Researcher: The target is a DUF2241 domain-containing protein, and the binder is a nanobody.

Target sequence: MAGIKELDQLLASMHPALIDGDWVFCTVSGALSEYIALNPRATFQEEEGMTLLVSKSAADQAGLNYEGVYKQITLTVHSSLDAVGLTAAVANKLADNGISANVIAAYYHDHIFVQAEKAEPALAALQEFVQG

Starting nanobody: QLQLVESGGGLVQAGGSMRLSCAASGSISFALMGWHRQAPGKQRELVAAIIGRNTYYDDSVKGRFTISRDNTKNTVYLQMNSLKVEDTAVYYCARTVLIDQTFYDYWGQGTQVTVSS

Folding the sequences together gives this model.
Amino acid sequence: MAGIKELDQLLASMHPALIDGDWVFCTVSGALSEYIALNPRATFQEEEGMTLLVSKSAADQAGLNYEGVYKQITLTVHSSLDAVGLTAAVANKLADNGISANVIAAYYHDHIFVQAEKAEPALAALQEFVQG
Amino acid sequence: QLQLVESGGGLVQAGGSMRLSCAASGSISFALMGWHRQAPGKQRELVAAIIGRNTYYDDSVKGRFTISRDNTKNTVYLQMNSLKVEDTAVYYCARTVLIDQTFYDYWGQGTQVTVSS
């Protein structure tokens, strides 16, 4: 059961940080090069279109449609794309607190996007891992 | 030095049509381009925008105005139909650049549109 103890240690060493700025998820058609002027934080190609994660101000300036405004919480511990159970533990913790989360597992860190009105409760919930 | 030059404005009767052009001195293929307007005593407001295949219209002009571009001529157009007296304003073409969440706008000189009743 080495993976369970390693997960507990990883969760306890995690230091969630609430990052300034407002973010939205949009969808567009066409190539990424057509939208690079919006400085998207992340993109994802889907059959229905391309997801753009952009600042609220960029979306508003370009007139892009979106539903909901999100805040970014970064887990400051370095991520591993192969880490067992971290994403599940984070998602379960937030779900137990009634918070839906969008997780981006990036090269150095996991980044969690939550509805802006839930940002402080989400941060507090994640901080419980560090205290335990 | 990017330059934007608007043309096509003038006097038109209510219900009429007019097309504005914005010639850019450089490529607009991947730019966020927009038309703004400023009526006397009011703040400049975004009327329409285009980036990639996405277009945006202010609610006051939806269904009446159409933004388009010709990348080979580096030109953005605003086709204005069913014009109302309330559309009277100076119309400005803009290119918007977003650097580190800060907007930087490059403006043309503007073209006057006057809609008479």

Where do they meet?

Modeller: Mainly at two helical stretches of the target, Ser33 to Leu38 and Ser57 to Ala62, with nearby loops and the strand residue Ser55. The nanobody reaches them with all three binding loops, CDR1, CDR2 and CDR3. Numbering is sequential along each chain, without an antibody scheme. Every structure and outcome here is a computed prediction, untested by experiment.

Researcher: Each round makes substitutions in the parent, the best nanobody so far. What does Asn54 to Asp do in CDR2?

Modeller: It scores far below the parent. Asn54 hydrogen-bonds to the backbone of target Ala62 and rests against Leu64, whereas the variant has no reliable pose. Aspartate lacks the amide's hydrogen-bond donor, which this parent may depend on.

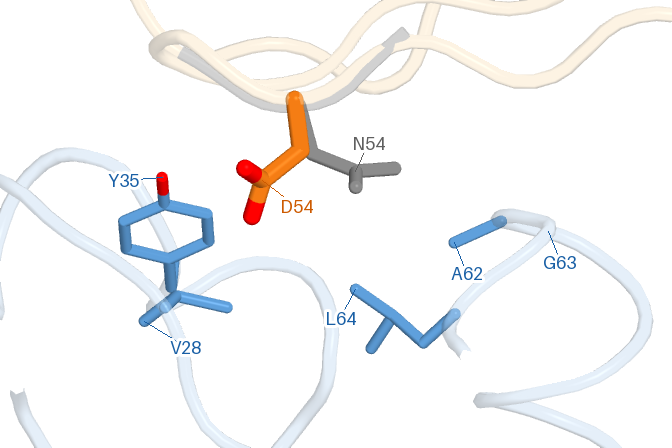
Asn54 to Asp overlaid on the parent's pose, with the old side chain gray, the new one orange, and target Val28, Tyr35, Ala62, Gly63 and Leu64 blue. The close-ups each come from a single predicted structure, whose polar contacts are dashed; some don't hold up in repeat predictions, and the text doesn't count them.

Researcher: And Arg53 to Asn in CDR2, with Ile99 to Lys in CDR3?

Modeller: The pair underperforms badly in silico. Arg53 forms a salt bridge with target Glu34, touches Gly30 and makes a backbone hydrogen bond to Tyr35; binder Ile99 has no consistent contact. The variant cannot be placed confidently. Losing the salt bridge is a plausible cause, but neither substitution is isolated.

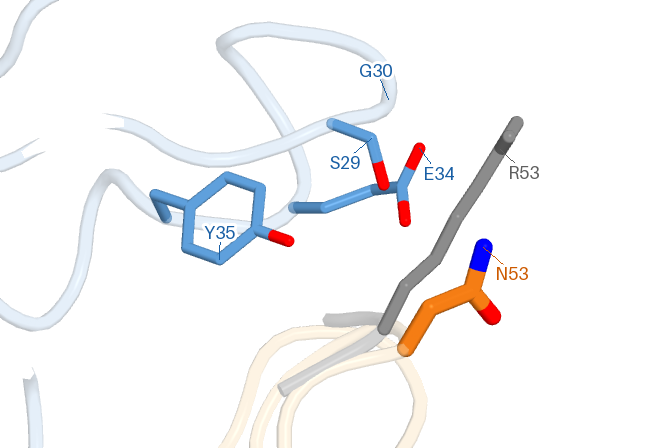
Arg53 to Asn overlaid on the parent's pose, near target Glu34 and Tyr35.

Researcher: What about Leu32 to Tyr in CDR1?

Modeller: It scores about level, so the parent stays. Leucine lies against target Gln61 and Ala62; tyrosine meets Leu38 and Gln61 and hydrogen-bonds to the latter's backbone. Contacts elsewhere both form and disappear, perhaps cancelling out.

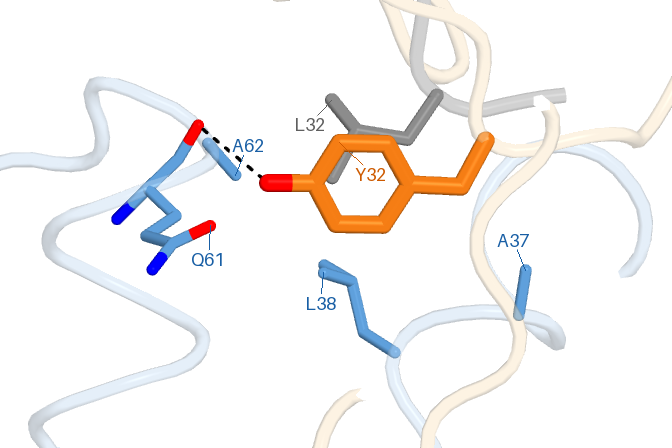
Leu32 to Tyr beside target Leu38, Gln61 and Ala62.

Researcher: Phe30 to Leu in CDR1, with Asp100 to Phe in CDR3?

Modeller: That comes out far behind in the prediction. Phe30 rests on target Ser33 and Glu34, and binder Asp100 only grazes target Asn39. With no dependable pose for the variant, the contacts cannot say which substitution is responsible.

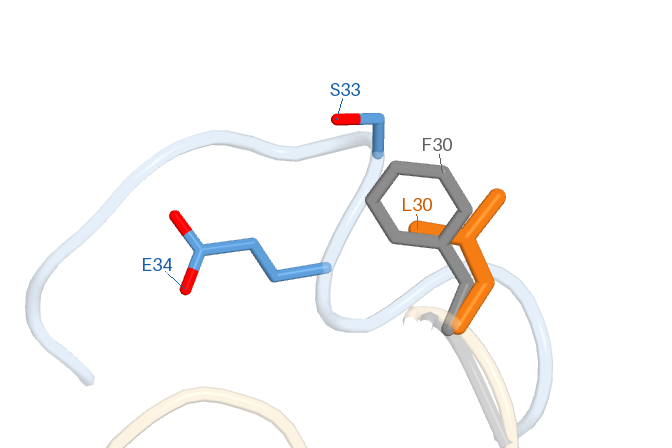
Phe30 to Leu overlaid on the parent's pose, near target Ser33 and Glu34.

Researcher: How does Tyr56 to Asn in CDR2 fare with Gln101 to Gly in CDR3?

Modeller: It roughly ties with the parent and is not kept. Tyr56 touches only target Gly63, while asparagine also meets Ala62 and hydrogen-bonds to the backbones of Asp60 and Gln61. Glycine, however, gives up Gln101's hydrogen bond to target Ser55, so gain and loss may balance.

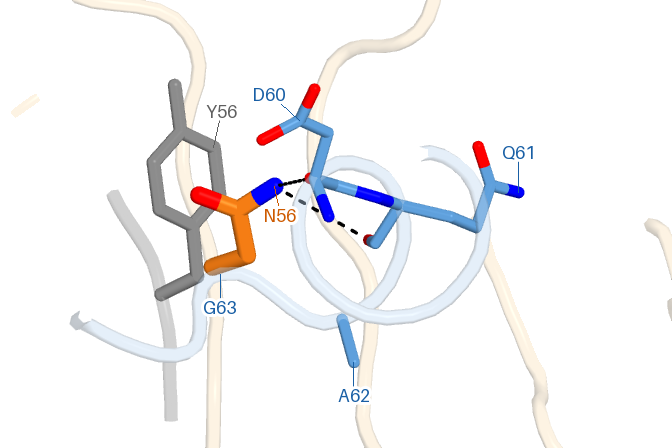
Tyr56 to Asn beside target Asp60, Gln61, Ala62 and Gly63.

Researcher: Arg53 to His, with Leu98 to Met in CDR3?

Modeller: The modelled interface deteriorates sharply. In the parent, Arg53 pairs with target Glu34, and Leu98 sits against the target's nonpolar Leu38 and Ala58. No trustworthy pose emerges for the variant, so either substitution, or both, could matter.

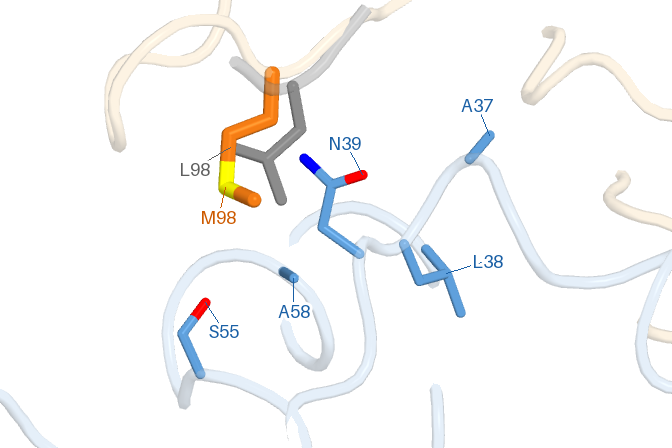
Leu98 to Met overlaid on the parent's pose, near target Leu38, Asn39 and Ala58.

Researcher: What happens with Tyr56 to Arg and Gln101 to Asp?

Modeller: This pair outperforms the parent in silico and replaces it. Arg56 keeps tyrosine's contact with target Gly63, adds Ala62 and hydrogen-bonds to the backbones of Asp60 and Gln61. Asp101 bonds to both target Ser55 and Ser57, where glutamine reaches only Ser55. Binder Gly52 gains a backbone bond with target Glu34, though binder Leu32 and Thr96 lose contacts. Arginine's donors probably suit the exposed carbonyls at a helix end, and aspartate suits serine hydroxyls, but the credit cannot be divided.

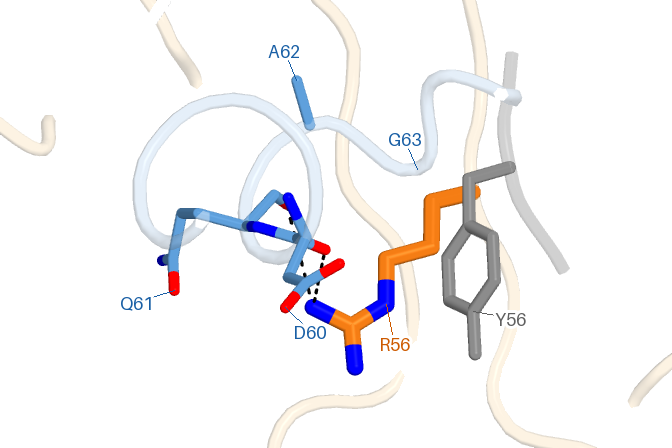
Tyr56 to Arg beside target Asp60, Gln61, Ala62 and Gly63.

Researcher: On that parent, Thr96 to Asn in CDR3?

Modeller: It scores below the parent. Both side chains merely brush target Gln61, and binder Leu32 regains contact with target Ala62, so the contacts do not explain the drop.

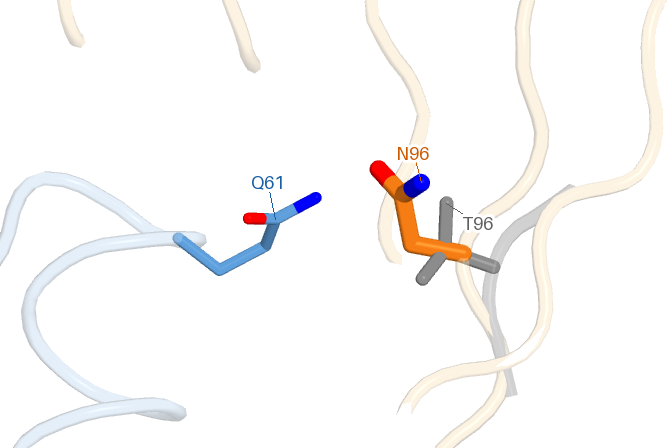
Thr96 to Asn beside target Gln61.

Researcher: And Arg53 to Ile?

Modeller: It comes out far behind in the prediction. Isoleucine cannot reproduce arginine's salt bridge to target Glu34, and the variant has no reliable placement. As a lone substitution, it suggests that this position needs a polar partner for the glutamate.

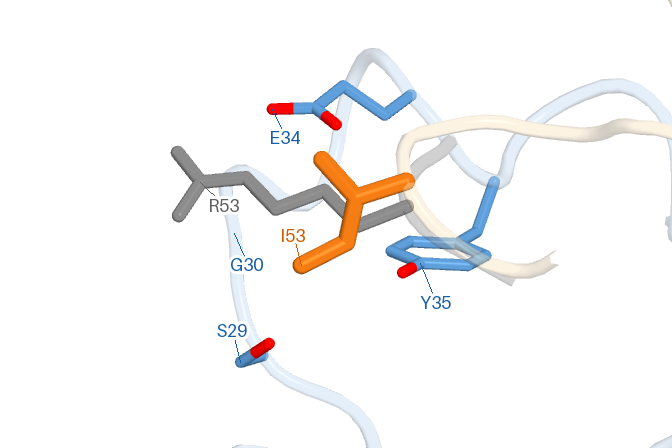
Arg53 to Ile overlaid on the parent's pose, near target Glu34 and Tyr35.

Researcher: What does Thr96 to Ser do?

Modeller: The prediction is essentially unchanged, and the parent stays. Threonine grazes target Gln61, whereas serine grazes Ala37. CDR1 gains contacts, but binder Asn54 and Leu98 lose hydrogen bonds, which looks like an even exchange.

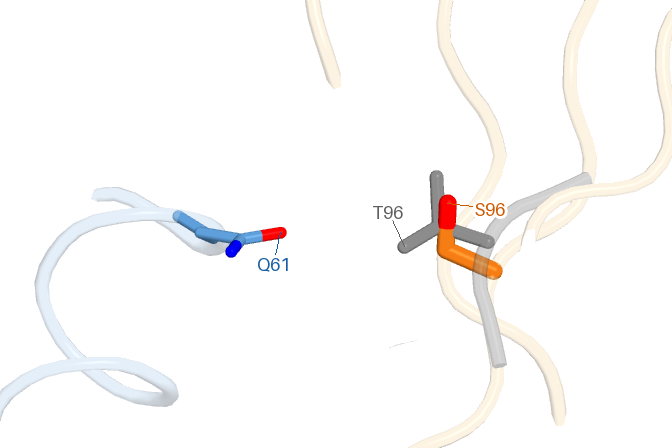
Thr96 to Ser beside target Gln61.

Researcher: How about Phe30 to Thr?

Modeller: The modelled interface improves, and Thr30 is carried forward. The phenyl ring leans on target Ser33, while threonine only skims Ser33, Glu34, Ile36 and Ala37. Binder Thr96 also settles against target Gln61. Removing bulk may let the nanobody seat better against the helices.

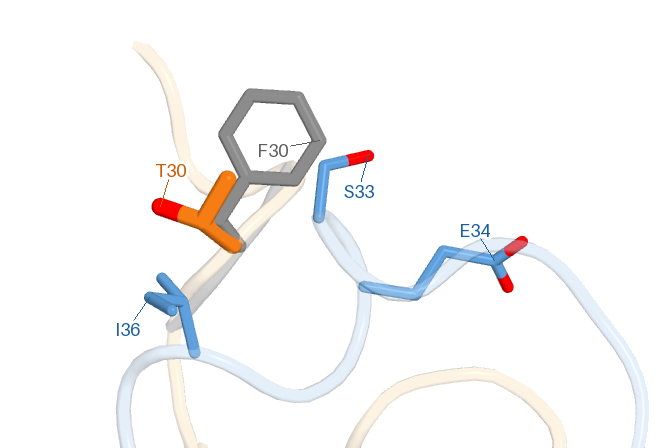
Phe30 to Thr beside target Ser33, Glu34 and Ile36.

Researcher: Thr30 to Gly, together with Thr96 to Ser?

Modeller: That comes out ahead in the prediction and becomes the parent. Gly30 replaces threonine's glancing contacts with a backbone-to-backbone hydrogen bond to target Ala37. Position 96 loosens its contact with target Gln61, which binder Leu32 now meets, and binder Phe103 leaves target Ser57. Having no side chain may let glycine bring the backbones together. Ser96 alone is neutral in an earlier parent, which points toward glycine without isolating it.

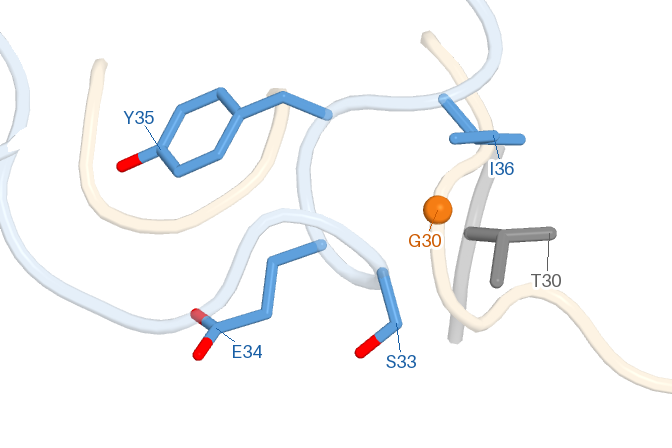
Thr30 to Gly beside target Ser33, Glu34, Tyr35 and Ile36.

Researcher: What of Gly30 to Ala with Asn54 to His?

Modeller: The pair underperforms in silico. Ala30 loses the bond to target Ala37 and only brushes that helix. His54 stays against target Leu64 but shifts its hydrogen bond from the backbone of Ala62 to that of Gly63, and binder Arg56 loses touch with target Ala62. Either disturbance could account for the decline.

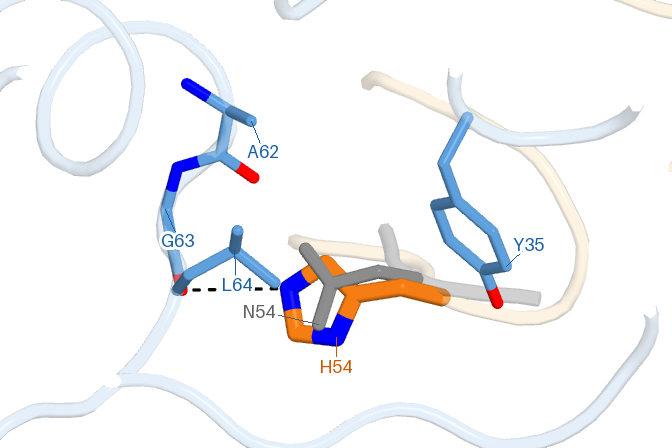
Asn54 to His beside target Tyr35, Ala62, Gly63 and Leu64.

Researcher: Ser29 to Asn and Gly30 to Leu, both in the binder's CDR1?

Modeller: They score far below the parent. Ser29's faint contact with target Ser33 disappears, and Leu30 lies against Ser33 without glycine's bond to target Ala37. The bulkier side chain may hold the backbones apart, though Asn29 could contribute.

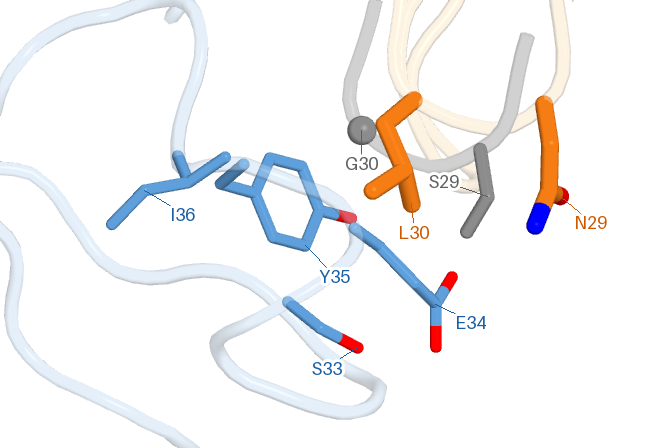
Gly30 to Leu and Ser29 to Asn beside target Ser33, Glu34, Tyr35 and Ile36.

Researcher: And Arg53 to His by itself?

Modeller: It scores on a par with the parent, which keeps arginine. Histidine loses the contacts with target Ser29 and Gly30, but retains the backbone bond to Tyr35 and replaces the Glu34 salt bridge with a hydrogen bond. That polar link seems sufficient here. The earlier histidine variant has a different parent and also carries Met98.

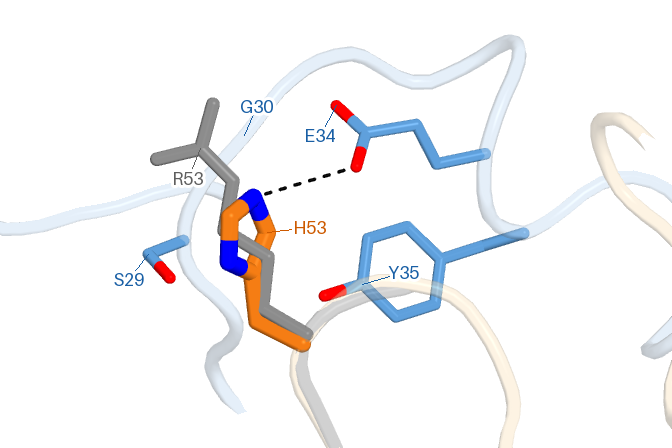
Arg53 to His beside target Ser29, Gly30, Glu34 and Tyr35.

Researcher: What does Asn54 to Asp do in this parent?

Modeller: It comes out about even and is not adopted. Aspartate gives up the bond to target Ala62, but hydrogen-bonds to Tyr35 and rests against Tyr35 and Leu64. The same substitution is very costly in the starting design, so contacts acquired elsewhere may make this position more tolerant.

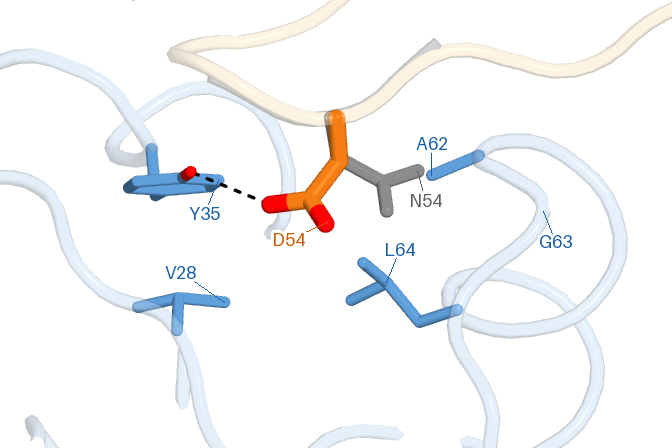
Asn54 to Asp beside target Tyr35, Ala62 and Leu64.

Researcher: Ser29 to Asn with Gly30 to Phe?

Modeller: The modelled interface deteriorates greatly. Asn29 lacks serine's light touch on target Ser33. Phe30 covers target Ser33 and Glu34, and two backbone bonds vanish: binder position 30 to target Ala37, and binder Gly52 to target Glu34. Crowding is again plausible, although Asn29 is never tested alone.

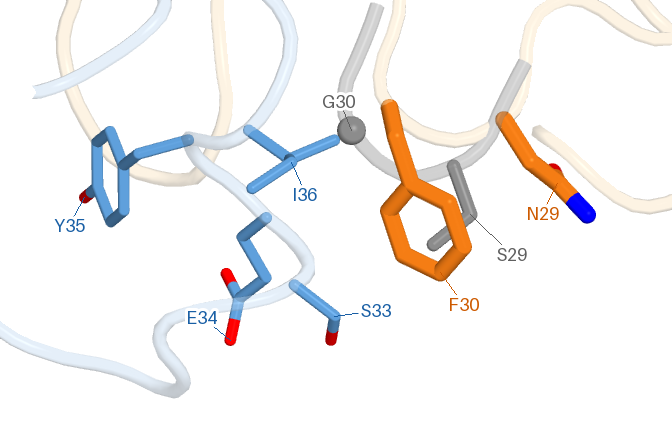
Gly30 to Phe and Ser29 to Asn beside target Ser33, Glu34, Tyr35 and Ile36.

Researcher: And Ile51 to Val in CDR2, with Leu98 to Val?

Modeller: The pair comes out behind in the prediction. Val51 keeps isoleucine's contacts with target Tyr35 and Leu38. Val98 still touches target Asn39, but loses Leu38 and moves its backbone bond from Asn39 to Ala37. Binder Ser96 gains a hydrogen bond to target Gln61. The shorter side chains may cover the nonpolar patch less well, though their effects are not separated.

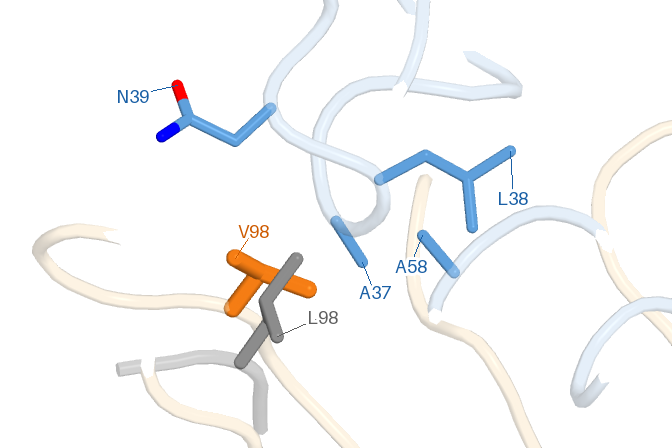
Leu98 to Val beside target Ala37, Leu38, Asn39 and Ala58.

Researcher: Which design is best overall?

Modeller: The one carrying Phe30 to Gly, Tyr56 to Arg, Thr96 to Ser and Gln101 to Asp. It scores far above the start, and its predicted interface is moderately confident.

Its sequence: QLQLVESGGGLVQAGGSMRLSCAASGSISGALMGWHRQAPGKQRELVAAIIGRNTRYDDSVKGRFTISRDNTKNTVYLQMNSLKVEDTAVYYCARSVLIDDTFYDYWGQGTQVTVSS

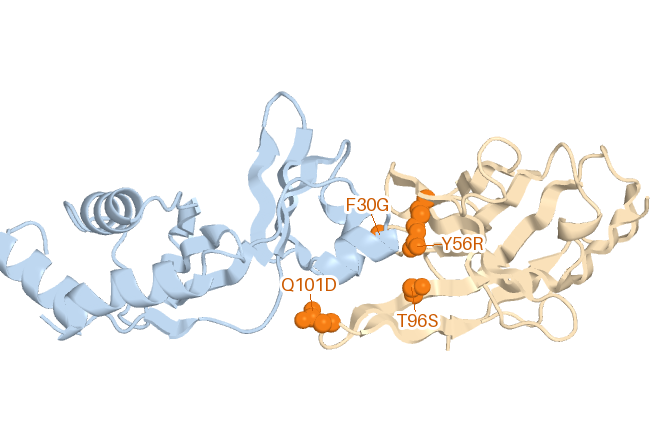
The final complex, with the target pale blue, the binder pale orange and the side chains that differ from the start as orange spheres.

Researcher: So what does this target want from a binder?

Modeller: The predictions favor hydrogen bonds to the target's backbone, arranged around a small nonpolar patch. Binder Gly30 and Gly52 bond to target Ala37 and Glu34, while the donors on binder Asn54 and Arg56 reach target Asp60 to Ala62. Binder Ile51 and Leu98 cover target Leu38, and binder Leu32 and Phe103 lie against target Gln61.

In the binder, they favor minimal bulk at position 30 and a side chain at 53 that can bond to target Glu34: arginine or, in the best design, histidine. Asp101 and Ser96 arrive in favorable pairs, but neither is among the final design's main contacts, so their own value is uncertain.

They disfavor isoleucine at 53, asparagine at 96, large residues at 30 alongside Asn29, and shortening 51 and 98 together. Aspartate at 54 is tolerated in the best design but not in the starting one, so each substitution needs judging in the parent that will carry it.